Client: Which surface does this nanobody cover on its target, a bacterial four helix bundle protein?

Target: MAKSETIPVQIDAEKLCKHTLIITNNLNNFPKKYRFTLVDRILRITFDIHDDICNANNSYDMAQRVFYIENAIASCRKLKFYVRMCNEVLKPKCSISYWDELISGIEKQLLNWRVSTKKLL

Starting binder: QVQLQESGGGLVQAGGSLRLSCAASGSISSDYFMGWYRQAPGKQRELVAVIFSGRTLYADSVKGRFTISRDNAKNTVYLQMDSLRPEDTAVYYCNAKHAGNPDLDYWGQGTQVTVSS

Structure prediction before any mutation:
């Protein structure tokens, strides 16, 4: 009954959470009028990625694990959409390419994890 | 203690539809994964669909054709099966599996679905 060890994609999701909090707190890049709409949505999606990864890692059943992995992948794709919108509409001075690379790196790891987990179904 | 009873199986022509129901006795809390599995003769049982916390997962072979849903008021889980194919022929089992306790894993007795060409 030992708890699951932290895995690399979970560490990357924590990094994404930290990064997203820091950059969206900059009012020069994310004006207050977007705080309770766009920024709130971005943060919720970001935290959902982390939470689904944690739940997948703690799942004892492979079907349950795939369930969480699939939802985390969907959230990564949704977040990439909002990052693209931020770039087009707000033109923030933070590095959009780095933010996108974090999300894409997580998505790639999740896709690989899904393949290996489905083999155990 | 949970008991599951499937219904709605039968014989249908390819391209047809069926709706399976799974009635649960007793209260199924929000921390149970509810799902449908199927087993064709001589094959391993495979996942068809799962619903948990309003989110769903489908096997690739049924995505876009099957829909799982849950009616909490009726304590019932459904599988709507559209555009049925002969390869969907199997015994379909309802499952309730607790998210955190592997000992809480309940199965129905199954309902036969046969899709003729």
């Amino acid at each position: 009954m030992a708890k699951s060890e932290t895995i690399p994609v979970q560490i990357d999701a924590e990094k994404l959470c930290k990064h997203t909090l820091i950059i969206t707190n900059n009012l020069n890049n994310f004006p207050k009028k977007y705080r309770f709409t766009l920024v709130d949505r971005i943060l919720r999606i970001t935290f959902d990625i982390h939470d689904d990864i944690c739940n997948a890692n703690n799942s004892y059943d492979m079907a349950q694990r795939v369930f969480y992995i699939e939802n985390a992948i969907a959230s990564c794709r949704k977040l990439k959409f909002y990052v693209r919108m931020c770039n087009e509409v707000l033109k923030p001075k933070c590095s959009i390419s780095y933010w996108d690379e974090l999300i894409s790196g997580i998505e790639k790891q999740l896709l690989n994890w899904r393949v290996s987990t489905k083999k155990l179904l | 203690q949970v008991q599951l009873q499937e219904s709605g199986g039968g014989l249908v022509q390819a391209g047809g539809s069926l709706r399976l129901s799974c009635a649960a006795s007793g209260s199924i809390s929000s921390d149970y994964f509810m799902g449908w599995y199927r087993q064709a003769p001589g094959k391993q049982r495979e996942l068809v669909a799962v619903i948990f916390s309003g989110r769903t997962l489908y096997a690739d072979s049924v995505k876009g054709r099957f829909t799982i849903s849950r009616d909490n008021a009726k304590n019932t889980v459904y599988l709507q099966m559209d555009s049925l194919r002969p390869e969907d022929t199997a015994v379909y089992y309802c499952n309730a599996k607790h998210a955190g306790n592997p000992d809480l894993d309940y199965w129905g007795q199954g309902t036969q679905v046969t899709v003729s060409s």

Consultant: It covers a helical face around target Phe67 and the adjoining loop bearing Tyr60 and Asp61. All structures and shifts in binding here are computed, not measured. Numbering is sequential along each chain, with no antibody scheme.

Client: The first trial is F52L/R55H/K97Y/N101L. Binder Phe52 and Arg55 rest on target Phe67, Arg55 and Lys97 form salt bridges to target Asp52 and Asp61, and Asn101 grazes target Tyr60. Is predicted binding tighter or looser?

Consultant: Far looser, by prediction. No reliable pose emerges, though losing both salt bridges is a plausible cause.

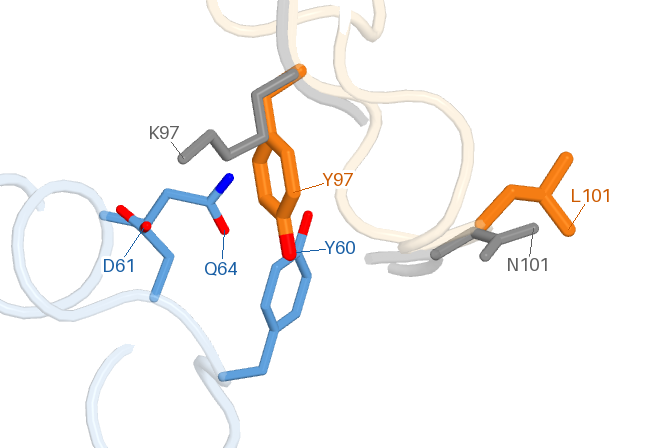
K97Y/N101L is overlaid on the earlier pose near target Tyr60, Asp61 and Gln64, with old side chains gray, new ones orange and target residues blue. Each close-up shows one of several predicted models, with close polar atoms joined by dashes; the text counts only contacts that most of the models share.

Client: Does binding rise after R55S/T56G/P102E? Besides Arg55, this replaces binder Thr56, which brushes target Phe67, and Pro102, which lies against target Tyr60.

Consultant: No, predicted binding falls steeply, and the binder's placement is uncertain. Serine cannot supply the charge that target Asp52 pairs with, which may contribute.

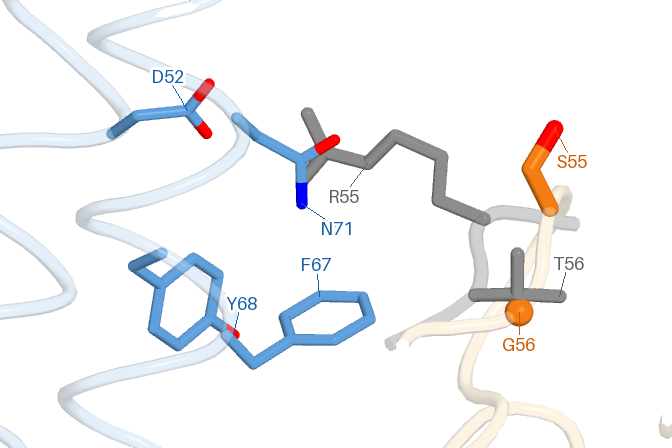
R55S/T56G is overlaid on the earlier pose beside target Asp52 and Phe67.

Client: Is binding lost with T56M/A99F/P102K? Two of those positions return, joined by binder Ala99, which skims target Tyr60 and Gln64.

Consultant: No, a gain is predicted, and this becomes the working design. Binder Lys102 lies against target Tyr60, while Met56 and Phe99 remain peripheral. Such similar contacts leave the gain unexplained.

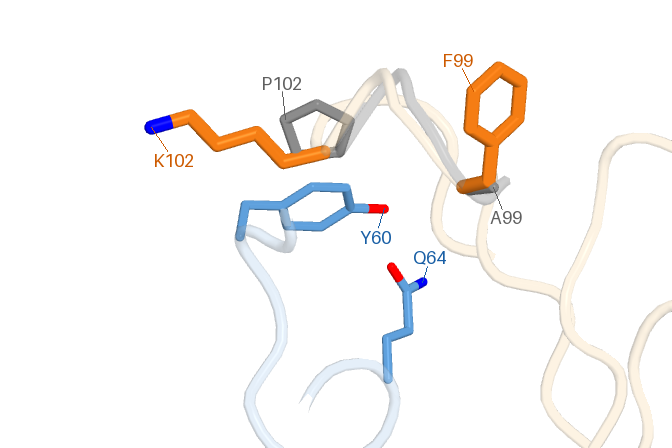
A99F/P102K appears with target Tyr60 and Gln64.

Client: Does F33L/V50T/L57M/K102R weaken or strengthen the grip? Binder Phe33, in CDR1, meets target Gln64, Phe67 and Tyr68. In CDR2, Val50 grazes target Phe67, and Leu57 covers target Val66, Phe67 and Glu70.

Consultant: It greatly weakens the modelled grip, leaving no dependable pose. A smaller residue at 33 and a more polar one at 50 may erode the hydrophobic cover over target Phe67.

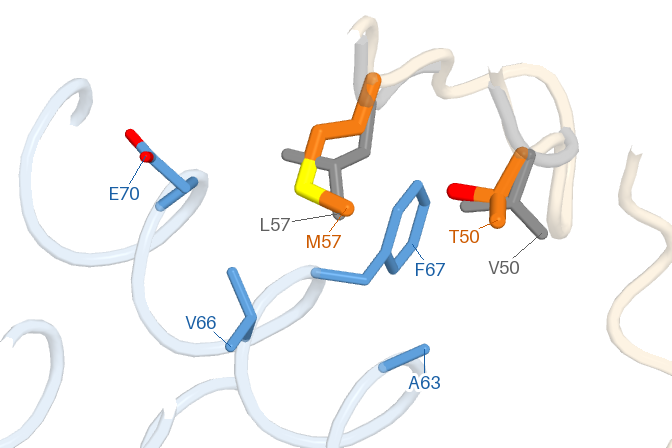
L57M/V50T appears with target Val66, Phe67 and Glu70.

Client: How would binding shift with F33M/F52W, which replaces two binder rings touching target Phe67?

Consultant: It is expected to weaken sharply. Both replacements still reach that residue, but binder Met33 misses target Gln64 and Tyr68, and binder Arg55 loses its salt bridge. The bulkier tryptophan may disturb its neighbours.

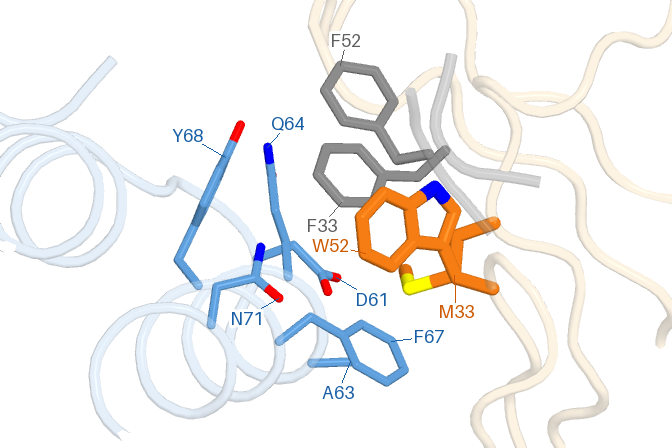
F33M/F52W is shown beside target Gln64, Phe67 and Tyr68.

Client: Does binding survive F52H/M56T/K97S/F99S intact? The first two positions face target Phe67. In CDR3, Lys97 presses on target Tyr60 and Asp61, and Phe99 makes only glancing contact.

Consultant: No, it weakens in the prediction. Binder His52 keeps its contact, but Ser97 only grazes target Gln64, and the salt bridge from binder Asp60 to target Lys118 disappears. Serine is probably too short to reach the target loop.

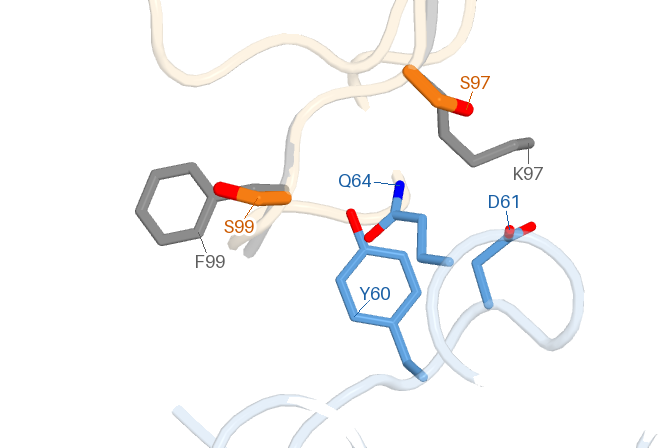
K97S/F99S appears with target Tyr60, Asp61 and Gln64.

Client: Is F33N/F52I/K102R predicted to bind more tightly or loosely than the working design? It replaces those two rings on target Phe67 and the lysine on target Tyr60.

Consultant: Much more loosely, as modelled, and the pose moves. Binder Asn33 hydrogen-bonds to target Asn55, Ile52 meets target Tyr68, and Arg102 approaches the like-charged target Arg65. The rings may have helped hold the binder in register.

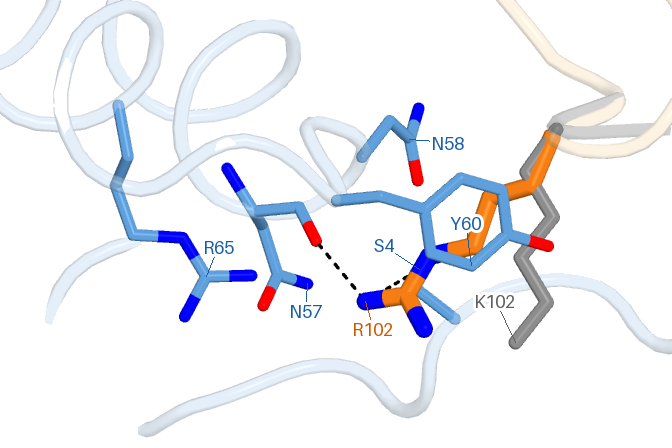
K102R appears near target Asn57, Tyr60 and Arg65, with the old binder overlaid on the new pose.

Client: Does binding rise after F52H/K102P/D105N? Binder Phe52 and Lys102 touch target Phe67 and Tyr60 respectively, while binder Asp105 has no lasting contact.

Consultant: No, computed binding falls. Histidine and proline keep those partners, but binder Leu57 loses target Glu70 as binder Leu47 gains target Ala63. No clear cause stands out.

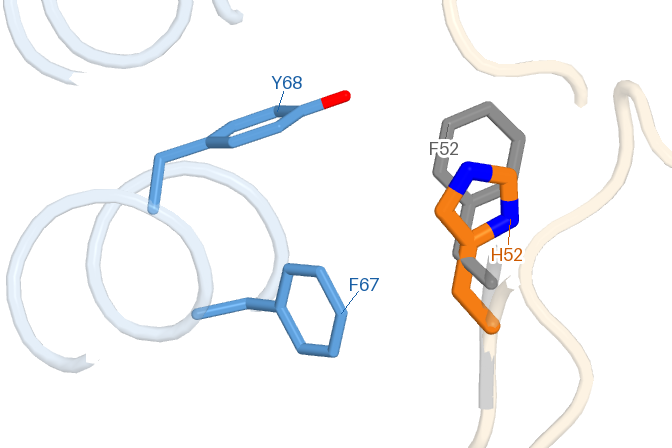
F52H is shown beside target Phe67 and Tyr68.

Client: Is binding lost with L57N/F99G/G100L/K102R? Binder Leu57 lies on the target helix, and the other three touch or skim target Tyr60.

Consultant: Yes, predicted binding declines. Binder Asn57 hydrogen-bonds to target Asn71 but leaves target Val66, and binder Asp60 loses its salt bridge. A polar bond may be poor compensation for hydrophobic contact here.

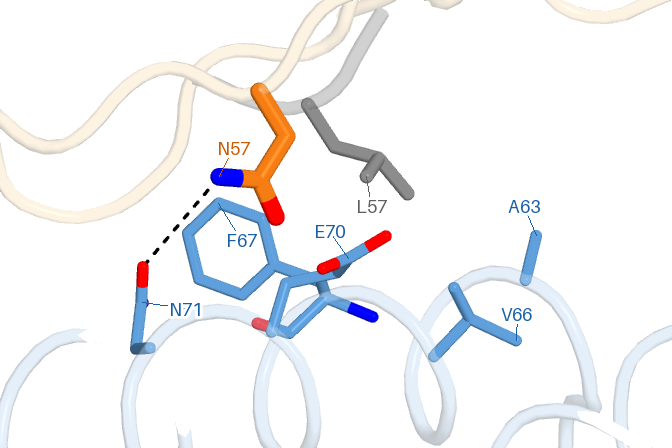
L57N appears with target Val66, Phe67, Glu70 and Asn71.

Client: Does F52H/L57Y weaken or strengthen the grip? Both old side chains touch target Phe67, and the leucine also reaches target Val66 and Glu70.

Consultant: It strengthens the predicted grip, and both changes enter the working design. Those contacts persist, and binder Leu47, in the framework, now meets target Ala63 and Leu121. Tyrosine's broad ring may cover the helix better, though neither change is tested alone.

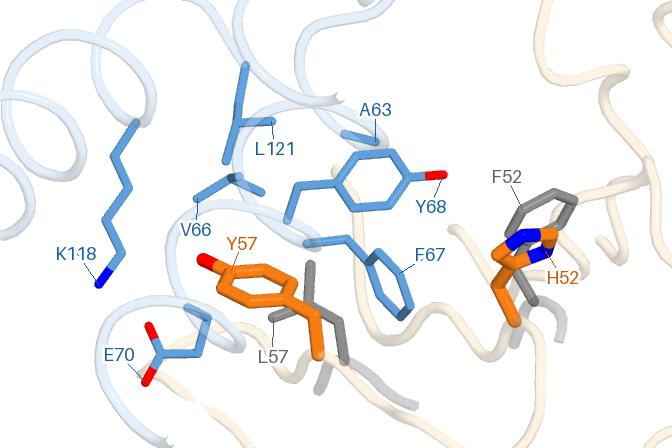
L57Y/F52H is shown with target Val66, Phe67, Glu70 and Leu121.

Client: How would binding shift with H52K/Y57L/K97S/K102R? The first pair sits on target Phe67, the second on target Tyr60.

Consultant: A large drop is predicted. Binder Lys52, Leu57 and Arg102 keep their predecessors' partners, but Ser97 lets go of the target loop, and binder His98 loses its backbone hydrogen bond to target Tyr60. A looser hold on that loop may contribute.

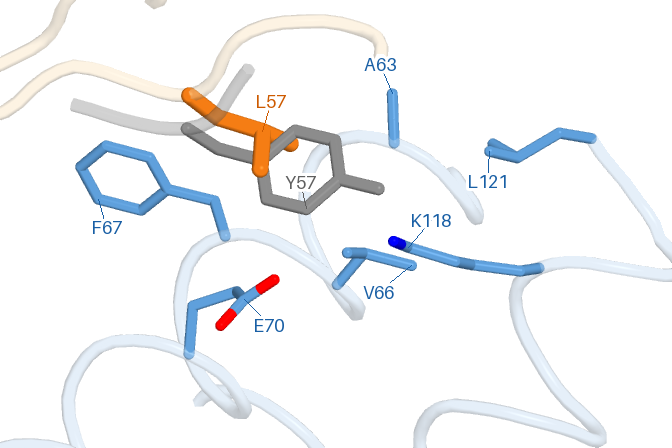
Y57L appears with target Val66, Phe67 and Glu70.

Client: Does binding survive R55F/K102M intact? Binder Arg55 touches target Asp52, Phe67 and Asn71, and binder Lys102 rests on target Tyr60.

Consultant: No, modelled binding weakens severely, with no trustworthy pose. Both changes remove a positive charge, and phenylalanine's inability to form the salt bridge is a likely factor.

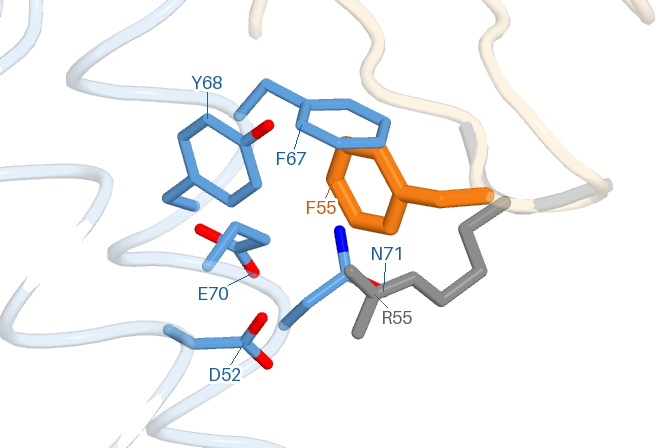
R55F is overlaid on the earlier pose near target Asp52, Phe67 and Asn71.

Client: Is Y57I/K97R/F99L expected to be tighter or looser? Binder Tyr57 covers the target helix, Lys97 holds the target loop, and Phe99 brushes target Tyr60 and Gln64.

Consultant: Far looser, the prediction says. Without a settled pose, contacts cannot explain it, but keeping a positive charge at 97 is not enough in this combination.

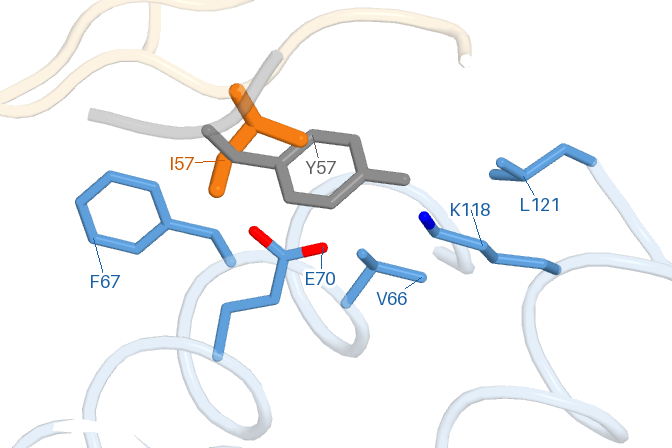
Y57I is shown beside target Val66, Phe67 and Glu70.

Client: Does binding rise after R55G/Y57G/K97S? The old side chains reach target Asp52, Val66 and Asp61 respectively, among others.

Consultant: No, computed binding plunges, and the binder cannot be placed reliably. Cutting back three large side chains probably removes both charge pairing and buried surface.

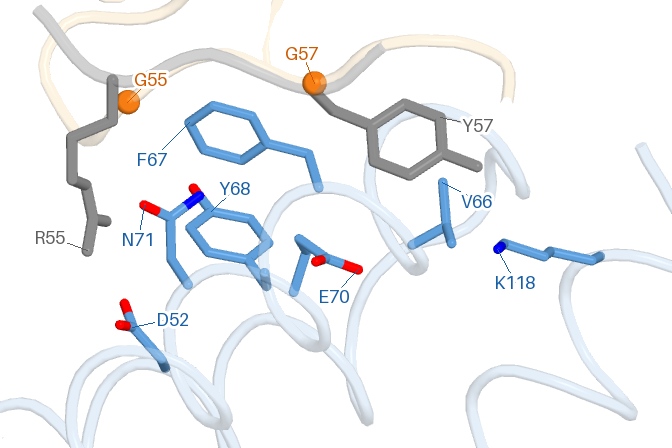
Y57G/R55G is overlaid on the earlier pose beside target Asp52, Val66 and Phe67.

Client: Is binding lost with V50L/M56T/G100Q/N101R? All four touch only lightly: binder Val50 at target Ala63 and Phe67, binder Met56 at target Phe67 and Asn71, and the others at target Tyr60.

Consultant: No, it improves in the prediction, and all four join the working design. Binder Leu50 now sits against target Ala63 and Phe67, while the other three stay marginal and binder Leu47 loses target Leu121. The longer side chain may fill a gap, though its share is not isolated.

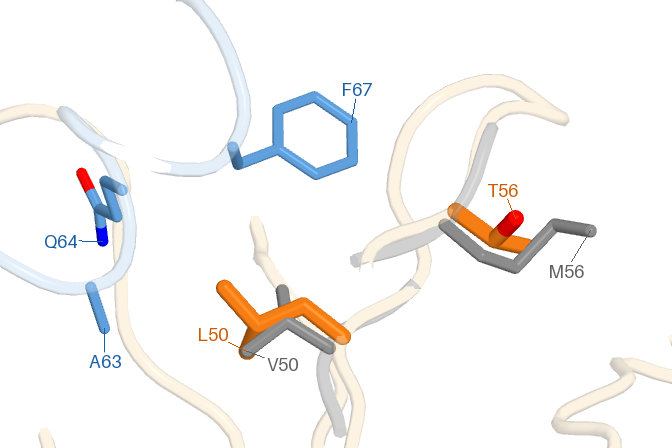
V50L/M56T appears with target Ala63, Gln64 and Phe67.

Client: Does F33L/F99Y weaken or strengthen the grip? Binder Phe33 spans target Gln64, Phe67 and Tyr68, while binder Phe99 skims target Tyr60 and Gln64.

Consultant: It weakens the expected grip. Binder Leu33 falls short of target Tyr68, and a backbone hydrogen bond to target Gln64 passes from binder His98 to Tyr99. The ring's reach at 33 seems useful.

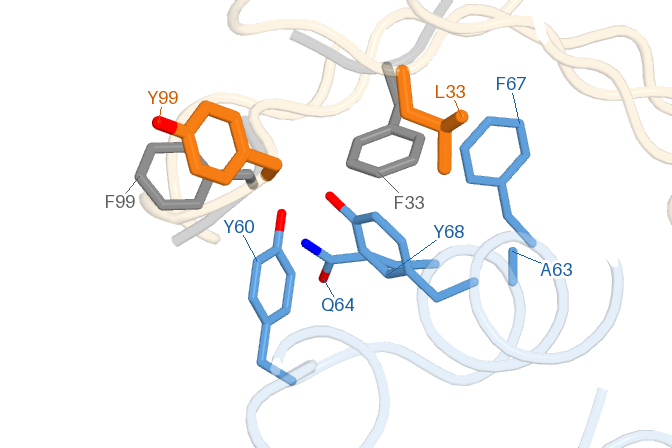
F33L/F99Y is shown with target Gln64, Phe67 and Tyr68.

Client: How would binding shift with H98Y/R101I? Binder His98 makes backbone hydrogen bonds to target Tyr60 and Gln64, and binder Arg101 grazes that tyrosine.

Consultant: It is predicted to weaken. Despite new contacts from binder Phe99 and Gln100, binder Tyr98 keeps only the bond to target Gln64, and binder Lys97 comes off target Tyr60. CDR3 may settle less favorably.

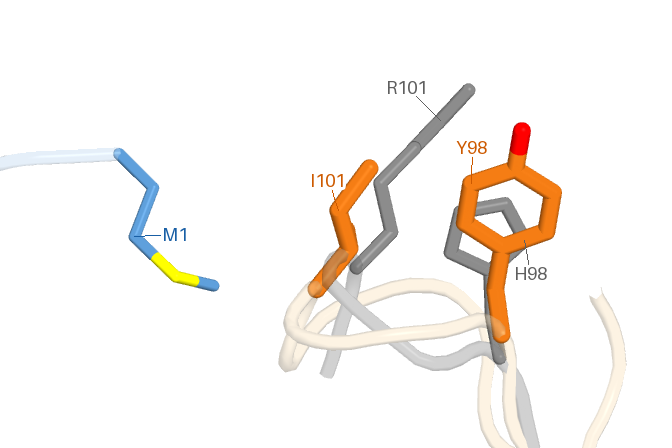
H98Y/R101I appears with target Met1.

Client: Does binding survive I51H/Y57R/F99Y intact? Binder Ile51 has no lasting contact, Phe99 only light ones, and Tyr57 covers target Val66, Phe67 and Glu70.

Consultant: No, modelled binding weakens. Binder Arg57 hydrogen-bonds to target Asn71 but leaves target Val66, as asparagine does, and binder Lys63 loses its salt bridge to target Glu70. Uncovering the valine may again be costly.

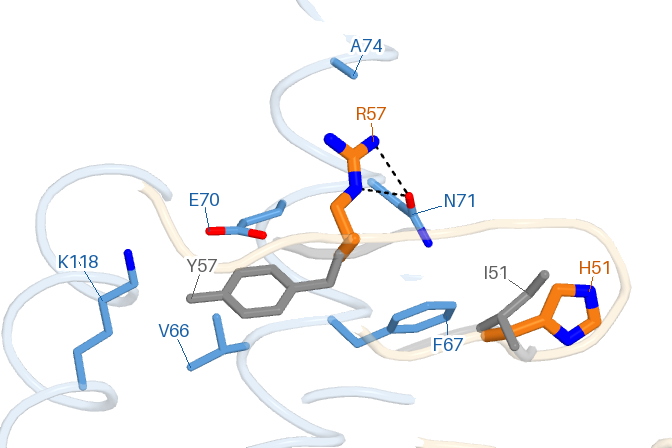
Y57R/I51H is shown beside target Val66, Glu70 and Asn71.

Client: Which design is best overall?

Consultant: The one carrying V50L/F52H/L57Y/A99F/G100Q/N101R/P102K, with position 56 back at threonine. It is predicted to bind far better than the start.

Final binder: QVQLQESGGGLVQAGGSLRLSCAASGSISSDYFMGWYRQAPGKQRELVALIHSGRTYYADSVKGRFTISRDNAKNTVYLQMDSLRPEDTAVYYCNAKHFQRKDLDYWGQGTQVTVSS

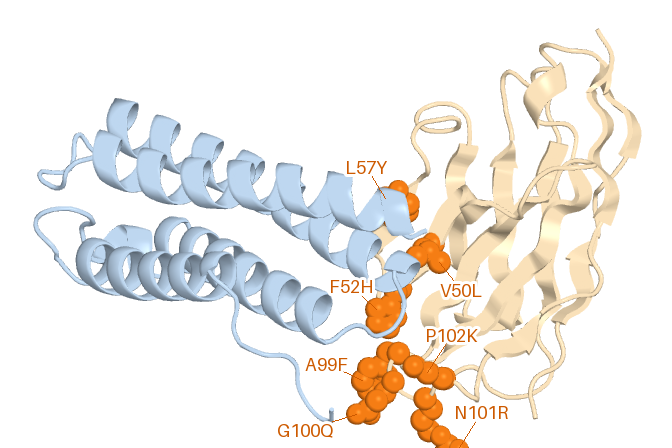
The whole final complex shows the target pale blue, the binder pale orange, and side chains that differ from the start as orange spheres.

Client: What does this target want from a binder?

Consultant: The predictions favor enclosing target Phe67 with binder Phe33, Leu50, a modest ring such as histidine at 52, and Tyr57. Around that core, they favor salt bridges from binder Arg55, Lys97, Asp60 and Lys63 to target Asp52, Asp61, Lys118 and Glu70 respectively, plus backbone hydrogen bonds from binder His98. The binder's lightly touching positions, 56 and 99 to 101, allow more variety.

Because changes come in groups, individual roles remain inferences. Still, every variant replacing binder Phe33, Arg55 or Lys97 is predicted to bind worse. The predictions argue against giving up that ring or those charges, and against trading cover of target Val66 for a hydrogen bond.